# Tuning a nanobody against a Cro/CI family regulator

The target is a bacterial transcriptional regulator of the Cro/CI family: MPIAVKLGVMMAERNVKSKDLAAYIGITEANLSLLKQGKVKGVRFETLEKICEFLDCEPGDILRIDRRGSSEQTD

The starting nanobody (both chains are numbered sequentially): QVQLVESGGGLVQPGGSLRLSCAASGSFLRIFKMGWYRQAPGEQRESVASMFEQGITRYADSVKGRFTISRDNAKNTVALQMNSLKPEDTAVYYCHAIILVEDKFESYWGQGTQVTVSS

The two are predicted to dock like this:
């Protein structure tokens, strides 16, 4: 089952700009865009902690199991 | 050097109210987010309320409708009005802020203030 990344949704709910979040967690805006799209193989716990601190949320608000589309996303 | 100064904790009976205040020391600070976490004995620290720089607020479900975060007259100060307090609100409350210093956002924590709700 693939992991759905809901980072973009959470940023919109907090009205958080990509530039500011990328700077806080110490990555480029390009790498943040890849993370938002789920085009990464993983995320460090340290990075996830900083994201959650910045957005005032929990890891489960950002990372979800996508059970509806797992057959299409597992290729 | 930025410091967070908290005030307003104490002992109160169930149903009572307290008002916490937190001020960030310094001039020309860009405060991205300011608010409170709390930690009860034997439990993990949890976010209680936050105010983002554009005025968006966020509350934990357990305090919605009872707690209100607001900005005081000083630009670098937030307050947490805590009404209808319950014994489960007993915790050390920590001010937390994310502030832009020299082109980098940094996280800052207060020393904590005890809130005790008991008869």
């Amino acid at each position: 089952m693939p992991i759905a990344v809901k980072l973009g949704v959470m940023m919109a709910e907090r009205n958080v700009k990509s530039k500011d979040l990328a700077a806080y967690i110490g990555i480029t805006e390009a790498n943040l865009s890849l993370l938002k799209q789920g085009k990464v193989k993983g995320v460090r716990f340290e990075t996830l902690e900083k994201i959650c601190e910045f957005l005032d949320c929990e890891p489960g608000d950002i990372l979800r199991i996508d059970r509806r589309g797992s057959s299409e996303q597992t290729d | 050097q930025v410091q967070l100064v908290e005030s307003g904790g104490g002992l109160v009976q169930p149903g009572g109210s307290l008002r916490l205040s937190c001020a960030a020391s310094g001039s020309f600070l860009r405060i991205f987010k300011m608010g409170w976490y709390r930690q009860a004995p034997g439990e993990q620290r949890e976010s209680v309320a936050s105010m983002f720089e554009q005025g968006i607020t966020r509350y934990a479900d357990s305090v919605k409708g009872r707690f209100t975060i607001s900005r005081d007259n000083a630009k670098n100060t937030v307050a947490l009005q805590m009404n209808s307090l319950k014994p489960e609100d007993t915790a050390v409350y920590y001010c937390h802020a994310i502030i832009l210093v020299e082109d980098k956002f940094e996280s800052y924590w207060g020393q904590g203030t005890q809130v005790t709700v008991s008869s």

All structures and binding changes here are computational predictions, not measurements.

## The aromatic contacts and their neighbors

The first mutant is F52->W/F105->Y. Binder F52, in CDR2, rests on target R14, L55 and D56, and F105, in CDR3, on target D20 and F54. The pair is predicted to leave affinity about the same, so the starting design remains the template, the best design so far. W52 adds a hydrogen bond to the target's F54 backbone, and Y105 one to D20, while trading F54 for A23 and Y24. Extra hydrogen bonds may only repay the cost of displacing water.

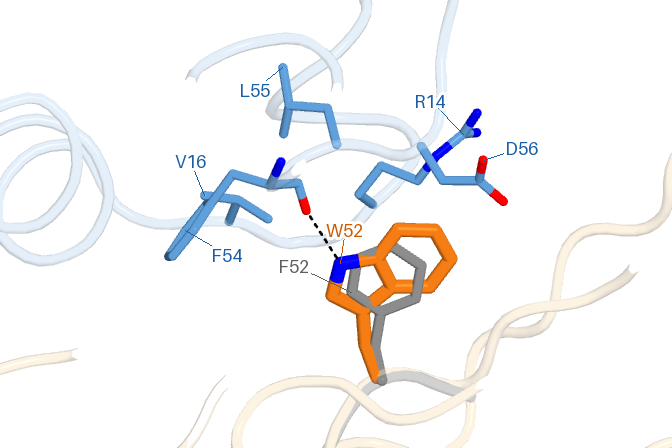
F52->W beside target R14, F54, L55 and D56, with the old side chain gray, the new one orange and the target blue. Each close-up shows one of several predicted models, with close polar atoms joined by dashes; the text goes by what most predictions agree on, which may be fewer bonds.

Next is R30->F/F32->W/F52->W/I98->L. In CDR1, R30 forms a salt bridge with target D20 and F32 lies against V16 and F54; CDR3's I98 covers target Y24, E53 and F54. Once these substitutions join W52, the modelled interaction weakens. No reliable pose emerges, so the cause is unclear.

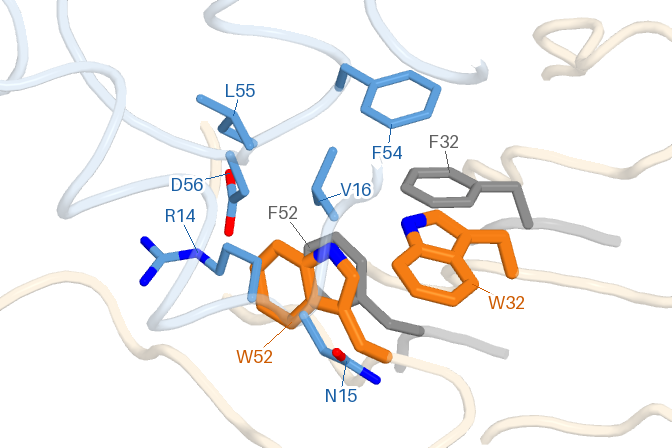
F52->W and F32->W near target R14, V16 and F54.

R30->Q/F52->Q/I56->P replaces the salt-bridging arginine and two CDR2 residues that lean on target R14. Bottom line: poorer predicted binding. Q30 finds no stable partner, Q52 only grazes the target, and P56 stays on R14. Binder S47 loses its hydrogen bond to target D56, and S50 its packing there. Losing the aromatic ring plausibly loosens this side.

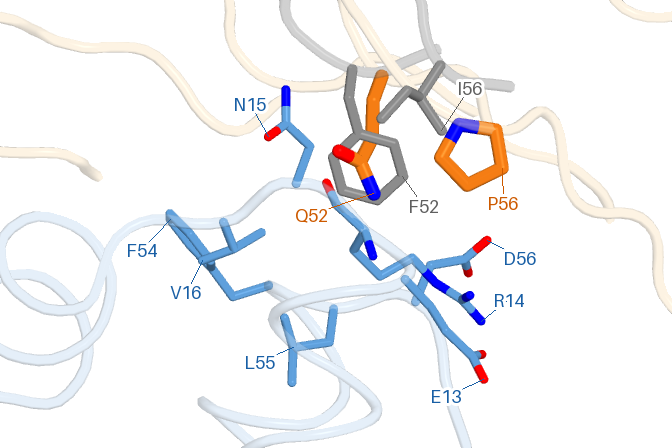
F52->Q and I56->P by target R14, V16, L55 and D56.

F32->D/S107->T alters the ring on target V16 and F54, and a CDR3 serine hydrogen-bonded to target E53. Against the template, the computed outcome is a large loss, with no dependable pose. A carboxylate on a greasy patch near acidic target D20 is the likelier culprit, though neither substitution is tested alone.

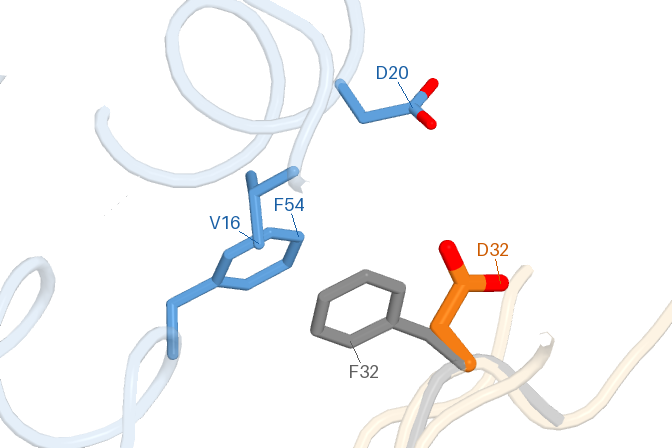
F32->D, overlaid on the earlier design's pose, with target V16, D20 and F54.

R30->Y/S50->H removes the salt bridge to target D20 and a CDR2 hydroxyl bonded to target D56. The model reports essentially unaltered binding. Y30 brushes D20, and H50 sits against D56 without the hydrogen bond, suggesting that neither polar link is essential.

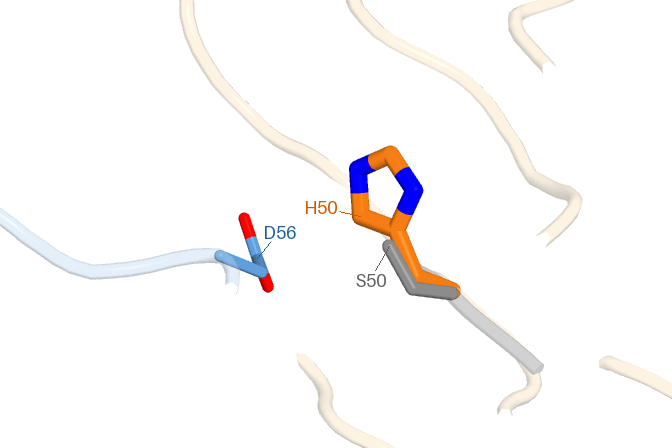
S50->H next to target D56.

## Around the target's E53 and F54

F32->W/E106->D enlarges the ring on target V16 and F54 and shortens a CDR3 residue that skims target Y24. This mutant boosts predicted affinity and becomes the template. W32 keeps both contacts, reaches target R14 and hydrogen-bonds to the F54 backbone, while binder Q54 settles against target N15. D106 still only skims Y24, so the indole probably contributes more.

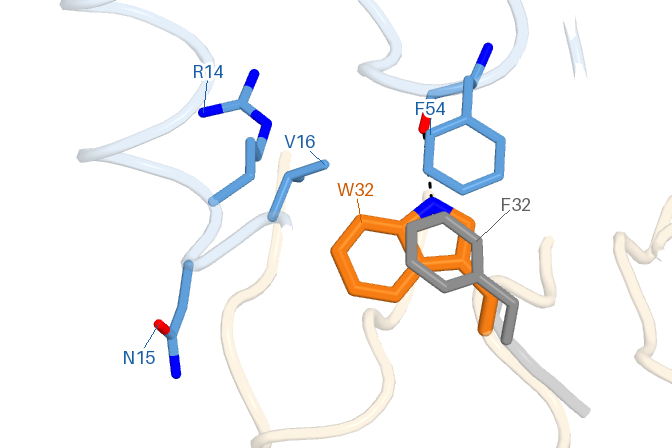
F32->W among target R14, N15, V16 and F54.

K33->Y replaces a CDR1 lysine that hydrogen-bonds to the target's E53 backbone. With this substitution alone, the predicted interaction weakens sharply and no trustworthy pose remains. A flexible, positive side chain likely suits this acidic spot far better than a rigid ring.

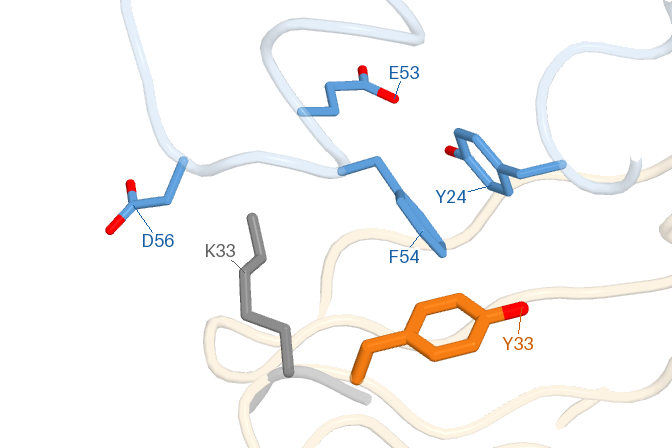
K33->Y near target E53, F54 and D56.

S107->Q lengthens the serine bonded to target E53. The upshot is improved computed binding, and Q107 is carried forward. It only lightly touches target Y24 and E53, and binder H96 loses its hold on E53, although binder R58 picks up packing on target R14. These contacts don't readily explain the gain.

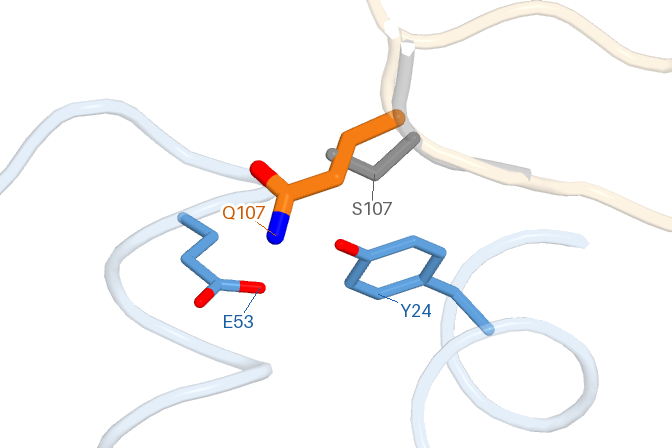
S107->Q beside target Y24 and E53.

## CDR2 and the target's D20–Y24 helix

In Q54->R/F105->V, the CDR2 glutamine was hydrogen-bonded to target N15, and the phenylalanine covered target D20, Y24 and F54. Relative to the template, the prediction is a heavy loss. R54 lies against N15 and the like-charged K17, and V105 touches only Y24. Binder W32 shifts toward target D20, giving up R14, V16 and its backbone bond. Perhaps the indole needs the larger neighbor at 105 to stay seated.

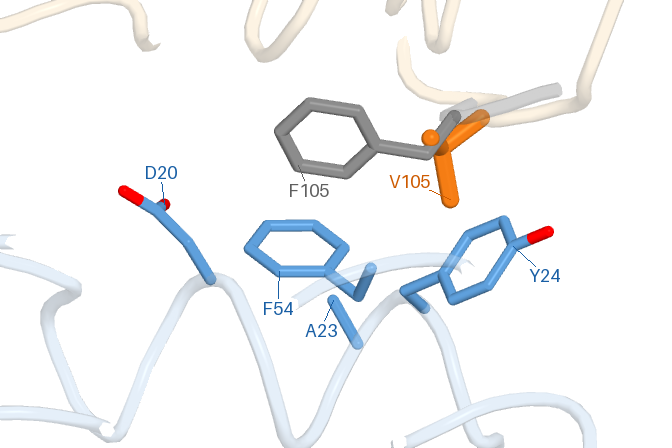
F105->V with target D20, A23, Y24 and F54.

W32->L/F52->H/R58->E/I98->L changes three hydrophobic residues spanning target R14 to F54, and reverses CDR2's R58, which salt-bridges target D56. The model returns severely impaired binding and no credible pose. A glutamate facing D56 could repel it, but four simultaneous changes prevent assigning blame.

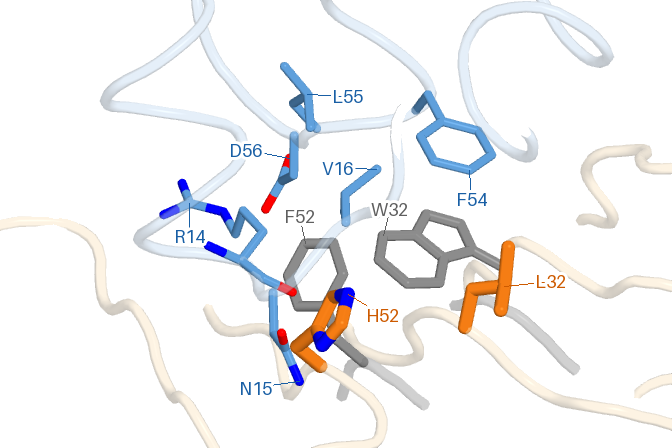
F52->H and W32->L near target R14, V16, F54 and L55.

I56->W/I98->R/F105->S swaps an isoleucine on target R14 and N15, and both CDR3 residues covering target Y24 and F54. The combination badly compromises predicted affinity, and the pose is unresolved. Polar side chains would presumably cover those two rings poorly.

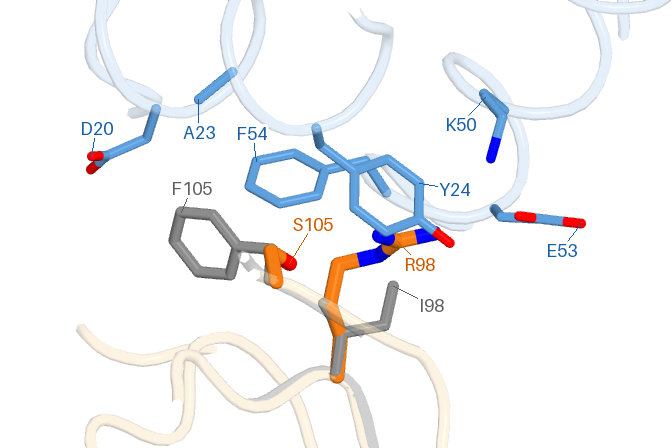
I98->R and F105->S, overlaid on the earlier design's pose, by target Y24, E53 and F54.

K33->E/F52->W/Q54->Y/I98->V alters the lysine on target E53 and D56, the ring on L55, the glutamine on N15 and the isoleucine on Y24 and F54. With these in place, the computed interaction is far weaker, with no convincing pose. A negative charge between two target acids is a natural suspect, consistent with K33->Y.

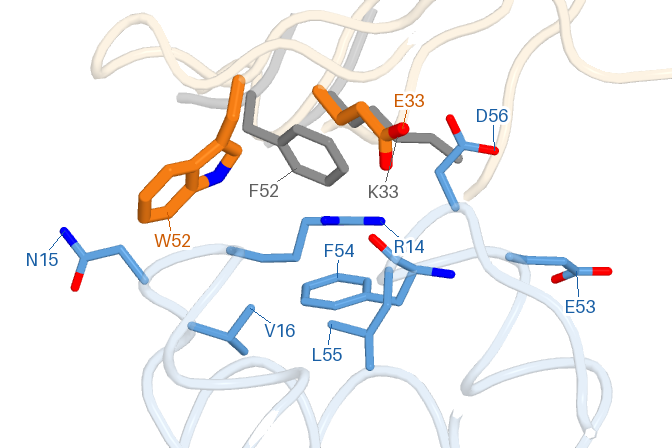
F52->W and K33->E, overlaid on the earlier design's pose, near target R14, E53, F54 and D56.

Q54->R/K104->I/F105->V revisits the positions on target N15 and Y24, adding a CDR3 lysine that has no lasting contact. In short, much poorer predicted binding. The pose is uncertain, and I104 evidently doesn't rescue the other two substitutions.

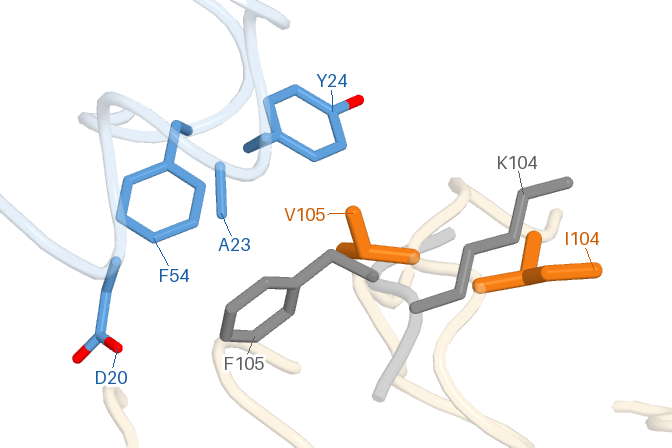
F105->V and K104->I with target D20, A23, Y24 and F54.

W32->L/Q54->R/F105->V combines the same pair with a smaller replacement for the tryptophan on target R14, V16 and F54. The modelled outcome is a gain, making this the template. L32 sits on target D20 and F54, V105 on A23 and Y24, and R54 hydrogen-bonds to N15. Binder F52 now reaches target V16, and Q107 rests on Y24. Only L32 separates this from the much weaker Q54->R/F105->V mutant, so leucine likely fits the shifted interface better than a bulky indole.

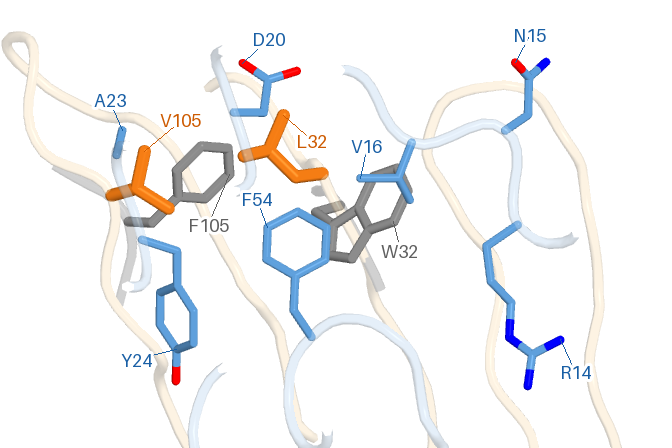
W32->L and F105->V near target V16, D20, A23, Y24 and F54.

## The edges of the interface

I56->T/R58->E/Q107->I changes residues touching target R14, R14 and D56, and Y24, respectively. Binding comes out impaired in the model. T56 and I107 keep their partners, E58 forms a salt bridge with R14, and binder K33 forms one with target D56. However, position 58 loses all its D56 contacts, including a backbone hydrogen bond, and S50 loses its packing there, which may outweigh the better charge match with R14.

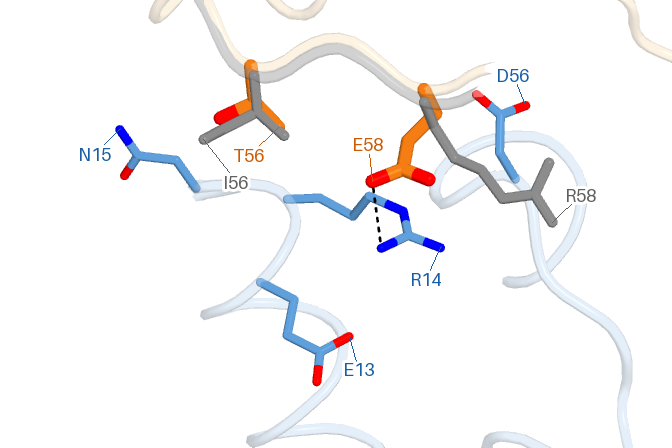
R58->E and I56->T near target R14 and D56.

V105->I/Q107->F enlarges two CDR3 residues lying on target Y24. The pair largely spares predicted affinity, and the template stays. I105 trades target A23 for D20, and F107 moves to target E53, so the extra bulk seems to rearrange contacts without improving them.

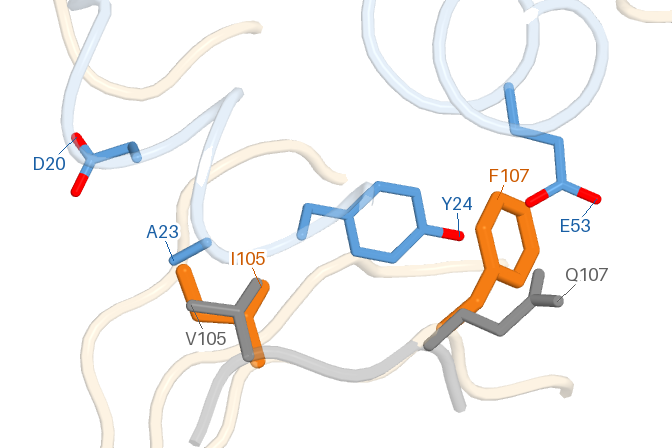
V105->I and Q107->F by target D20, Y24 and E53.

E102->R reverses a CDR3 charge with no persistent target contact. After the swap, the predicted interaction is about the same, and the substitution isn't kept. R102 finds no steady partner either, which probably explains the indifference.

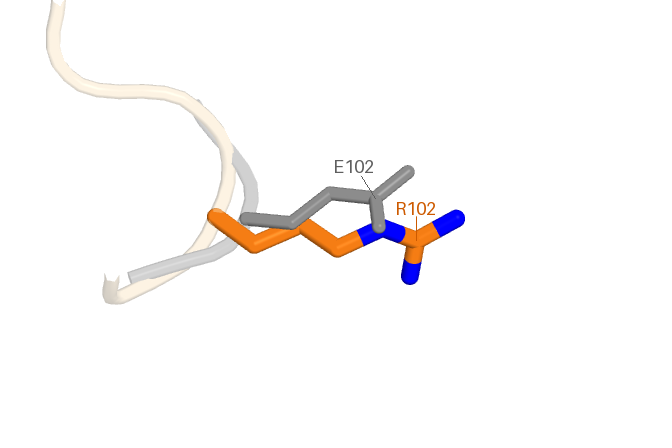
E102->R, with no target residue close enough to draw.

L29->D/S50->W/I56->A/E102->R changes two noncontacting residues, in CDR1 and CDR3, plus the serine bonded to target D56 and the isoleucine on target R14. The verdict is improved predicted binding, and all four are kept. W50 lies against D56 and A56 against R14, while D29 and R102 make no stable contact. Binder H96 regains its hydrogen bond to target E53, and K33 adds one to the target's F54 backbone. A large ring at 50 with a small neighbor at 56 may seat the binder better, but neither is isolated.

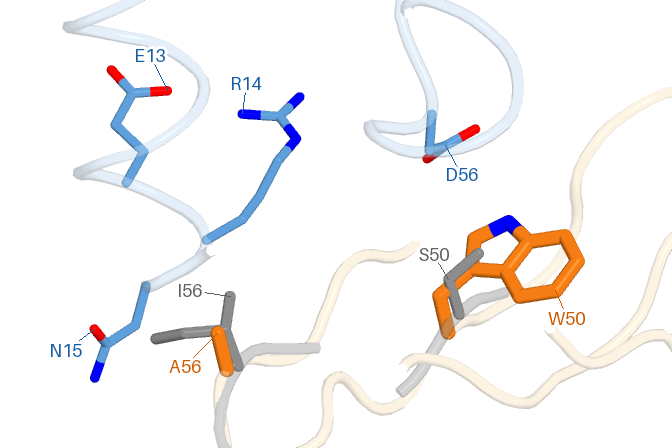
I56->A and S50->W beside target R14 and D56.

## What this target wants

That mutant is the best overall, predicted to bind far better than the start, with a confidently modelled interface: QVQLVESGGGLVQPGGSLRLSCAASGSFDRILKMGWYRQAPGEQRESVAWMFERGATRYADSVKGRFTISRDNAKNTVALQMNSLKPEDTAVYYCHAIILVRDKVDQYWGQGTQVTVSS

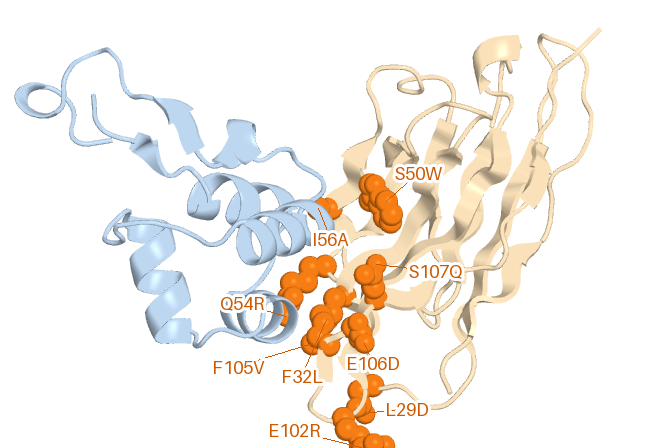
The final complex, with the target pale blue, the binder pale orange and side chains that differ from the start as orange spheres.

The predictions favor hydrophobic cover over target V16, Y24, F54 and L55, supplied by an aromatic at binder position 52, isoleucine at 98 and nonpolar residues at 32 and 105. Choose those last two together: tryptophan at 32 works with Q54 and F105, whereas leucine suits R54 and V105.

Around the target's acidic E53 and D56, they favor positive charges and hydrogen-bond donors. K33 has the clearest support, joined by R58, H96 and framework S47. Glutamine beats serine at 107, while positions 30, 50, 56 and 102 appear more forgiving.

Avoid tyrosine at 33, and be wary of acids at 32, 33 or 58 and polar replacements at 52 or 98, although the evidence against those comes only from combined substitutions.